# Designing a minibinder for a Bacteroidota restriction enzyme domain protein

The target is a Type I restriction enzyme R protein N-terminal domain-containing protein from Bacteroidota.

Target sequence: MNIQFPKYEPQLKTVDQKPQIRCLVRKKWVAFTKEEWVRQNWLHYLIEVMKYPASLIAVEKEIHLGELKKRVDILVYKNSAPWILIECKEQDIALSVQTIQQILTYQTVLQSGILIVSNGNDTKAFQIIGTQIQQITQLPKY

Starting minibinder: SEEVMRKVERKWMQAVASGTLYLALEFVRFKNLLDEASEKGDEKRIREVTAELYRFVKEQGLDLNQ

Co-folded model of the target and the binder:
Amino acid sequence: MNIQFPKYEPQLKTVDQKPQIRCLVRKKWVAFTKEEWVRQNWLHYLIEVMKYPASLIAVEKEIHLGELKKRVDILVYKNSAPWILIECKEQDIALSVQTIQQILTYQTVLQSGILIVSNGNDTKAFQIIGTQIQQITQLPKY
Amino acid sequence: SEEVMRKVERKWMQAVASGTLYLALEFVRFKNLLDEASEKGDEKRIREVTAELYRFVKEQGLDLNQ
């Protein structure tokens, strides 16, 4: 699916010659990388276009896969449970089989209803209904 | 072992395409175990996971080569 991210004017600064961007959810300055740009565009889209409550969006949440600690890029909660899981890659990296394997692995722990992988140019989304998984072309309303 | 890992990858992709969540997650689990053991060079673990994988495939009535 193709998501058209509206242009927004991010808050940018430079500290010790290192560019930083203001995270719309974490309300702090983070390193401005190609992947962070994709993540911030997703956050802007979720909040301003889809009207998802910002207070129900977590960024870089730590999860445990057995003894391993992993960080989930974007997690949206609904009804006090994980609802949408988004994995972001930088725009120049094609979405791969390994990217989808990674988000399916997170699903074993989080049990969310929707899985999304995106590099900002290409987006693949899957909905889980009971014991079925299917690819979808539109995000649900909150 | 690379051939086995390629076959497991094909199976979880097929399970996703057919919409079978349980199979997709189980084959992804096997793929992750094989990836981890392969990165460590743990040949004993690779054999153990492979044996468990073939048992699972048989129990599900599947064919790893199809």
């Amino acid at each position: 699916m193709n998501i058209q991210f509206p242009k927004y004017e991010p808050q940018l600064k430079t500290v010790d010659q290192k560019p930083q961007i203001r995270c719309l959810v974490r309300k702090k300055w983070v390193a401005f990388t190609k992947e962070e740009w994709v993540r911030q565009n997703w956050l802007h889209y979720l909040i301003e276009v889809m009207k998802y409550p910002a207070s129900l969006i977590a960024v870089e949440k730590e999860i445990h896969l057995g003894e391993l600690k992993k960080r989930v890029d974007i997690l949206v909660y609904k009804n006090s449970a994980p609802w949408i899981l988004i994995e972001c890659k930088e725009q120049d990296i094609a979405l791969s089989v390994q990217t989808i394997q990674q988000i399916l692995t997170y699903q074993t722990v989080l049990q969310s209803g929707i899985l999304i992988v995106s590099n900002g140019n290409d987006t693949k989304a899957f909905q889980i209904i009971g014991t079925q998984i299917q690819q979808i072309t539109q995000l649900p309303k909150y | 072992s690379e051939e086995v890992m390629r076959k497991v990858e094909r199976k979880w992709m097929q399970a996703v395409a057919s919409g079978t969540l349980y199979l997709a997650l189980e084959f992804v689990r096997f793929k992750n175990l094989l990836d981890e053991a392969s990165e460590k060079g743990d040949e004993k673990r690779i054999r153990e996971v492979t044996a468990e994988l073939y048992r699972f495939v048989k129990e599900q009535g599947l064919d790893l080569n199809q």

All structures and outcomes here are computed predictions, and none has been measured in an experiment.

## The helices facing target Val97, Gln101 and Leu104

What happens when p.Trp12Tyr, p.Ser18Asp and p.Asp35Ser enter the starting design together? In the binder's first helix, Trp12 rests against target Val97, Ile100, Gln101 and Leu104, and Ser18 grazes target Gln132. In its second, Asp35 hydrogen-bonds to target Gln101.

Result: Predicted affinity rises sharply, making this mutant the best design so far. Tyr12 gives up Leu104 but keeps the other contacts and adds a hydrogen bond to the Val97 backbone. Asp18 and Ser35 make no lasting contact, while binder Lys31 gains a hydrogen bond to Gln101. Tyrosine's hydroxyl is a plausible contributor, though no edit is tested alone.

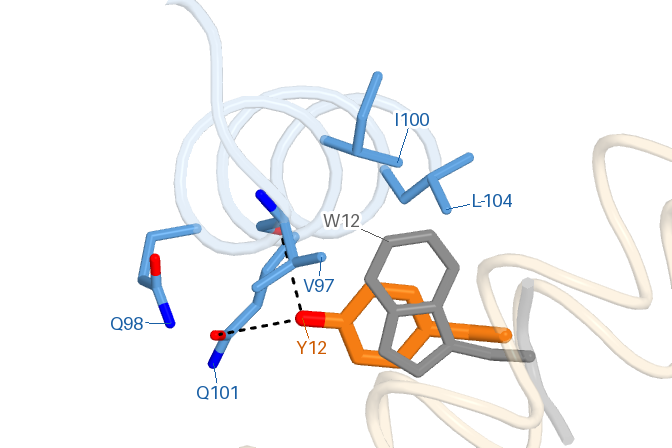
The p.Trp12Tyr edit near target Val97, Ile100, Gln101 and Leu104, with the old side chain gray, the new one orange and target residues blue. Only one of the repeated predictions is pictured each time, with dashes for its possible hydrogen bonds; the discussion ignores those that don't recur across predictions.

How does that design respond to p.Glu9Arg, p.Leu25Ala and p.Val28Leu? Binder Glu9, in the first helix, touches target Val97 and hydrogen-bonds to Gln98. In the second, Leu25 meets target Leu104 and Gln107, and Val28 meets Gln101, Leu104 and Thr105.

Result: The trio is predicted to diminish binding greatly, leaving no reliable bound structure. The charge reversal, the shortened side chain or the extra bulk could each be responsible.

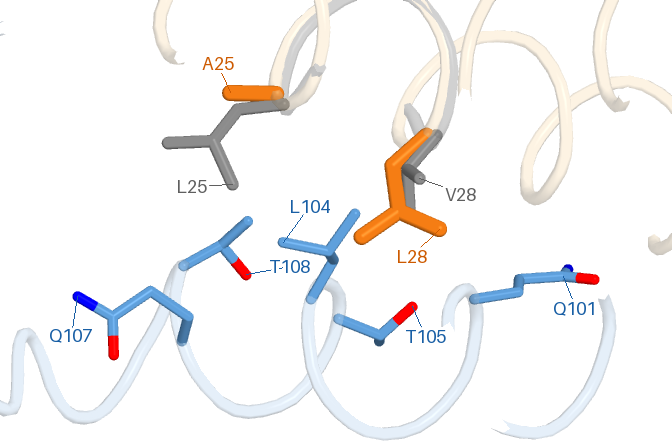
The p.Val28Leu and p.Leu25Ala edits, overlaid on the earlier pose near target Gln101, Leu104 and Gln107.

Can p.Tyr12Ile stand in for the ring? Binder Tyr12 lies against target Val97, Ile100 and Gln101 and bonds to the Val97 backbone.

Result: Predicted affinity falls steeply. Ile12 reaches only Gln101, and binder Glu9 loses its hold on target Val97 and Gln98. Binder Leu21 picks up target Thr131 and Gln132, evidently without compensating. Hydrophobicity alone seems insufficient here, as isoleucine lacks both tyrosine's reach and its hydroxyl.

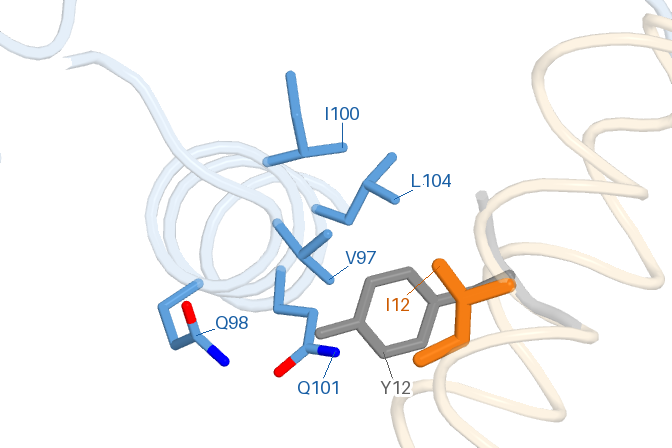
The p.Tyr12Ile edit beside target Val97, Ile100 and Gln101.

What about p.Tyr12Ile combined with p.Leu25Phe and p.Val28Ala? These replace the binder's ring beside target Val97 and two of its contacts with target Leu104.

Result: This mutant is also predicted to bind far more weakly, and its position on the target is uncertain. Ile12 is costly by itself, so little can be concluded about the other edits.

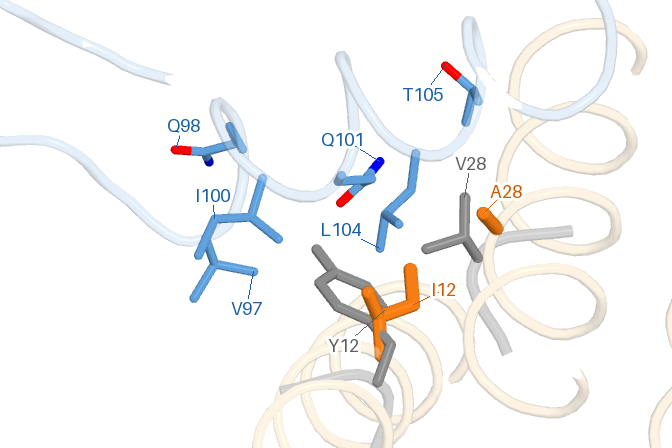
The p.Tyr12Ile and p.Val28Ala edits with target Val97, Gln101 and Leu104.

Where do p.Tyr12Pro, p.Met13Leu and p.Lys31Asp lead? Binder Tyr12 and Met13 both cover target Val97 and Ile100, while Lys31, in the second helix, leans on and hydrogen-bonds to target Gln101.

Result: Predicted affinity falls a long way, and no dependable complex emerges. Proline tends to disrupt helices, making it a natural suspect, but its effect cannot be separated from the others.

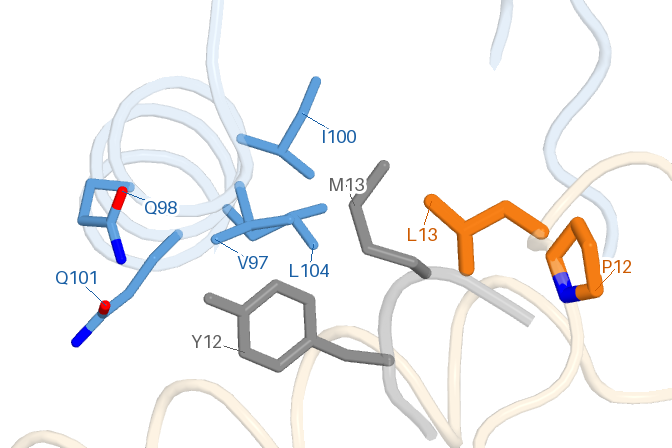
The p.Met13Leu and p.Tyr12Pro edits, superimposed on the earlier pose by target Val97, Ile100 and Gln101.

What does p.Leu25Ser do alone? Binder Leu25 sits against target Leu104 and Gln107.

Result: This single edit is predicted to diminish binding severely, with no trustworthy docking. A small polar serine probably cannot replace the nonpolar contact between the two leucines.

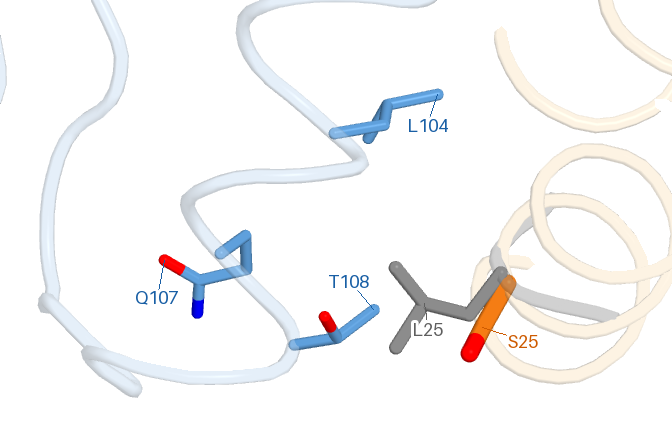
The p.Leu25Ser edit, placed on the earlier pose near target Leu104, Gln107 and Thr108.

Does p.Ser35Asp, a return to the starting residue, make a difference? Binder Ser35 has no persistent contact with the target.

Result: The edit is predicted to boost binding, and this mutant becomes the best design so far, carrying Tyr12 and Asp18 forward. Asp35 again hydrogen-bonds to target Gln101, probably because its carboxylate reaches an amide that serine cannot. The first mutant thus seems to have improved despite Ser35.

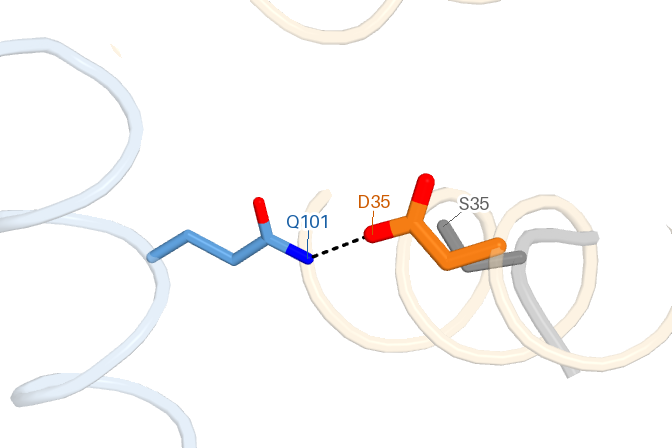
The p.Ser35Asp edit next to target Gln101.

How does p.Glu9Tyr fare in this updated design? Binder Glu9 touches target Val97 and hydrogen-bonds to Gln98.

Result: Predicted affinity falls heavily, and the binder cannot be placed with confidence. A rigid ring may be unable to mimic the way flexible glutamate lies along Val97 while presenting a carboxylate to Gln98.

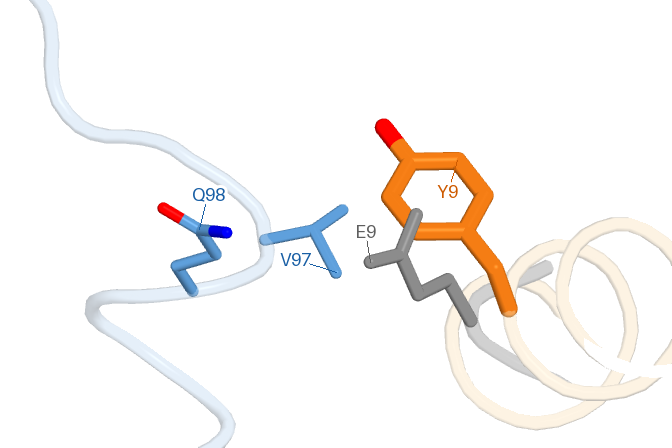
The p.Glu9Tyr edit alongside target Val97 and Gln98.

And p.Val28Ser? Binder Val28 nestles among target Gln101, Leu104 and Thr105.

Result: A large loss of binding is predicted, with no well-defined arrangement of the partners. Serine likely leaves unfilled the space that valine's methyl groups occupy.

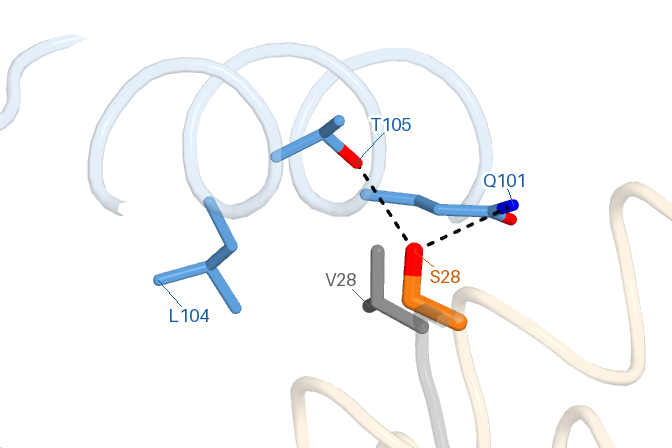
The p.Val28Ser edit among target Gln101, Leu104 and Thr105.

Could p.Tyr12Glu serve at the ring's position? Binder Tyr12 covers target Val97, Ile100 and Gln101 and bonds to the Val97 backbone.

Result: Predicted affinity falls drastically, and the bound structure is uncertain. Glutamate would bring charge to a largely nonpolar patch, and it normally cannot donate a hydrogen bond as tyrosine can.

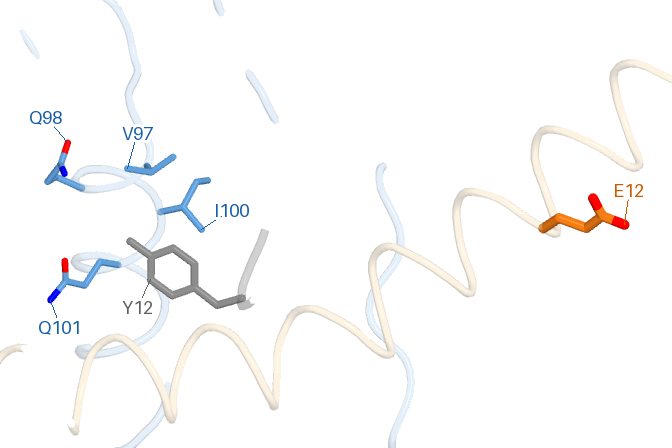
The p.Tyr12Glu edit, overlaid on the earlier pose near target Val97, Ile100 and Gln101.

## The binder's third helix

What follows from p.Thr50Val? Binder Thr50 makes no sustained contact with the target.

Result: Predicted affinity is essentially unchanged, and the edit is not kept. Val50 also stays clear of the target, which probably explains why this similarly sized replacement matters so little.

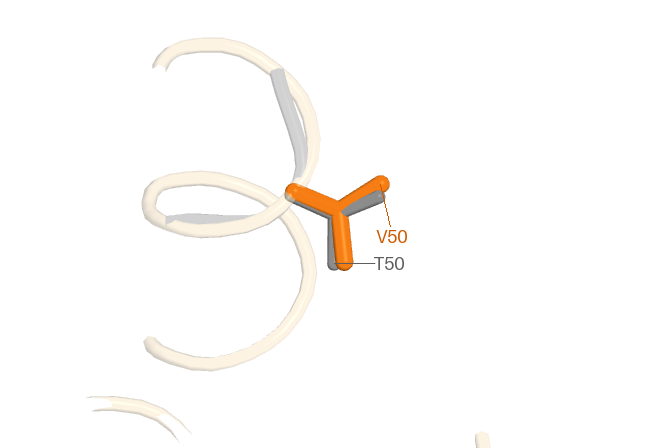
The p.Thr50Val edit, with no target residue near enough to show.

## The target's strands and neighboring helix

What is the effect of p.Glu9Asp, p.Val16Ala and p.Leu21Ala, which each shorten a side chain? Binder Glu9 engages target Val97 and Gln98, and Val16, in the same helix, touches target Phe126. Leu21, in the second helix, contacts target Ile128 and Ile133 and shares a backbone hydrogen bond with Thr131.

Result: Together they are predicted to diminish binding markedly, and no convincing complex forms. Lost hydrophobic coverage of the strands is one possible cause, and aspartate's shorter reach is another.

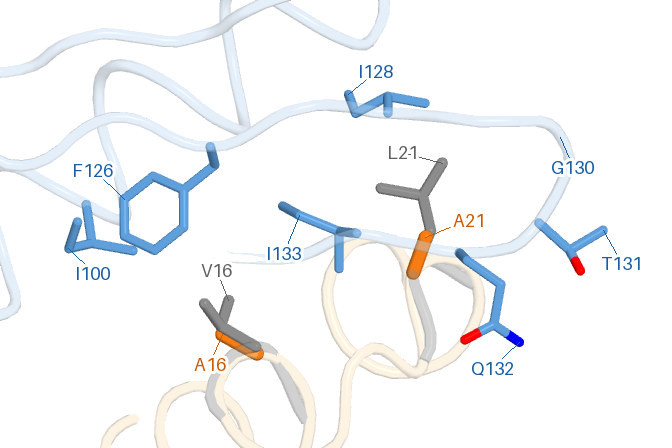
The p.Leu21Ala and p.Val16Ala edits, superimposed on the earlier pose by target Phe126, Ile128 and Ile133.

How do p.Tyr12Met, p.Leu21Ala and p.Ala24Leu work together? Binder Tyr12 bonds to the target's Val97 backbone, Leu21 meets target Ile128 and Ile133, and Ala24 only brushes target Leu104.

Result: Predicted affinity falls far below that of the best design so far, with no secure placement. Added bulk at position 24 apparently cannot offset the other changes, and might itself crowd the interface.

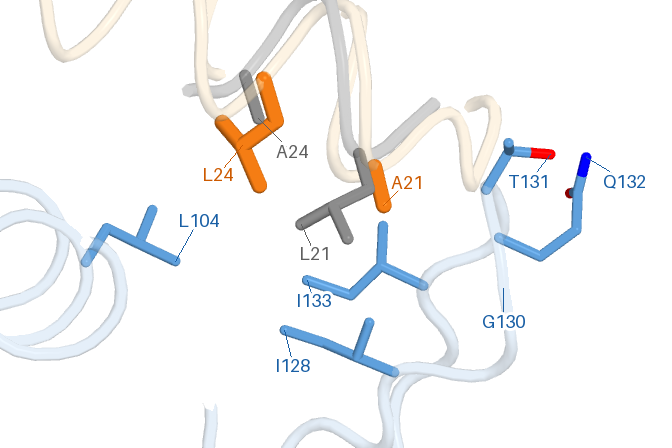
The p.Leu21Ala and p.Ala24Leu edits near target Leu104, Ile128 and Ile133.

Is p.Leu25Ala tolerated on its own? In the best design so far, binder Leu25 contacts just target Leu104.

Result: It is predicted to diminish binding strongly, leaving the docking unresolved. Alanine is nonpolar and favors helices, so its similarity in outcome to serine suggests that side-chain size matters here.

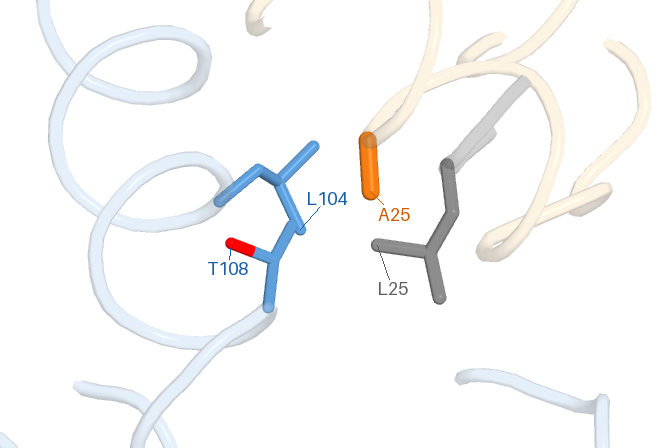
The p.Leu25Ala edit facing target Leu104 and Thr108.

What if p.Glu9Asp, p.Leu25Phe and p.Lys31Arg keep each position's general chemistry? The binder's existing residues engage target Val97 and Gln98, Leu104, and Gln101, respectively.

Result: Predicted affinity falls substantially, and no reliable bound structure appears. Preserving charge and hydrophobicity is not enough, perhaps because length and shape also count, but the responsible edit is unknown.

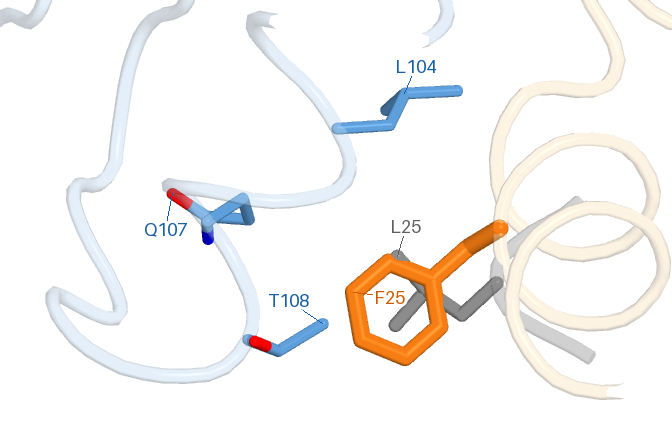
The p.Leu25Phe edit beside target Leu104, Gln107 and Thr108.

Would p.Tyr12Gln, a neutral hydrogen-bond donor, suit this site? Binder Tyr12 combines its bond to the target's Val97 backbone with contacts to Val97, Ile100 and Gln101.

Result: The mutant is predicted to bind much less well. Gln12 touches target Gln101 and Leu104 but misses Val97 and Ile100, and binder Lys31 loses its hydrogen bond to Gln101. The ring's breadth and reach seem important.

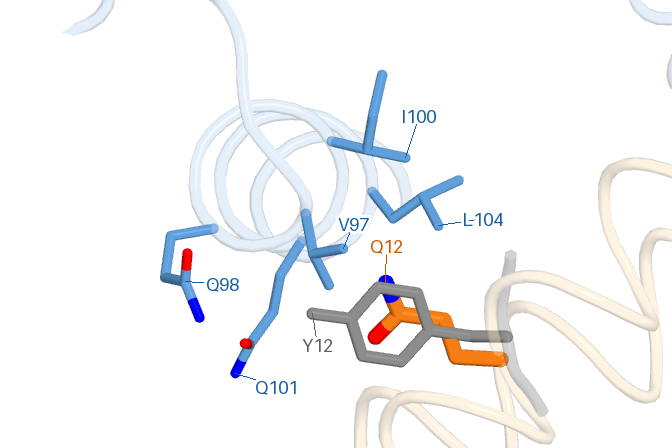
The p.Tyr12Gln edit with target Val97, Ile100, Gln101 and Leu104.

What comes of p.Glu9Thr, p.Leu21Tyr and p.Lys31Glu? Binder Glu9 and Lys31 hydrogen-bond to target Gln98 and Gln101, respectively, while Leu21 lies on target Ile128 and Ile133.

Result: Predicted affinity falls sharply. Tyr21 keeps leucine's contacts, adds packing against target Gln107, Thr131 and Gln132, and hydrogen-bonds to Gln107. However, Thr9 and Glu31 only skim Val97 and Gln101. Binder Tyr12 loses its backbone bond and Ile100 contact, and Leu25 trades Leu104 for Gln107. Losses along the target helix probably outweigh the gains, though no single edit can be blamed.

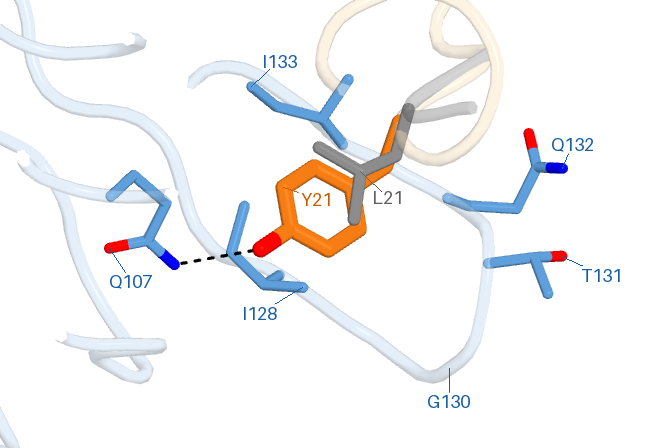
The p.Leu21Tyr edit near target Gln107, Ile128, Thr131, Gln132 and Ile133.

## The whole interface

The best design overall carries p.Trp12Tyr and p.Ser18Asp, with Asp35 restored. Its interface is modelled confidently, and its predicted affinity is far above that of the start.

Final minibinder: SEEVMRKVERKYMQAVADGTLYLALEFVRFKNLLDEASEKGDEKRIREVTAELYRFVKEQGLDLNQ

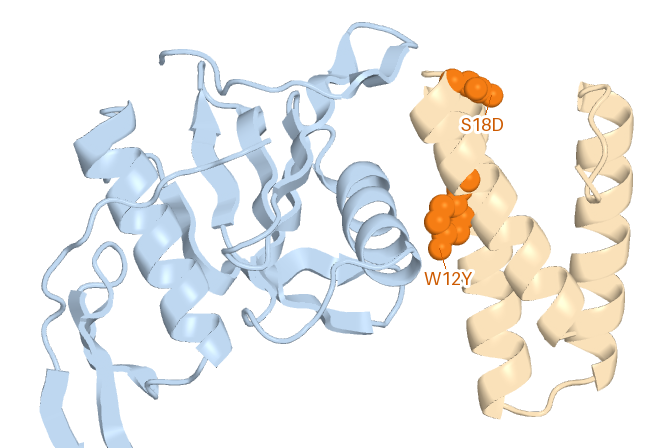
The final complex, with the target pale blue, the binder pale orange and side chains that differ from the start as orange spheres.

Along the target helix, the predictions favor tyrosine at binder position 12, covering Val97 and Ile100 alongside Met13 and bonding to the Val97 backbone. They also favor glutamate at 9 for target Gln98, and nonpolar Leu25 and Val28 against target Leu104. Target Gln101 draws hydrogen bonds from binder Lys31, Asn32 and Asp35, with aspartate preferred over serine at 35.

On the strands, the favored design sets hydrophobic Val16 and Leu21 against target Phe126, Ile128 and Ile133, while binder Gly19 and Leu21 form backbone hydrogen bonds to target Ile133 and Thr131. Positions 16, 21 and 31 are only edited in combinations, so their preferences are less certain.

The predictions argue against isoleucine, glutamate or glutamine at binder position 12, tyrosine at 9, small residues at 25 and serine at 28, and against gaining strand contacts at the expense of those on the target helix.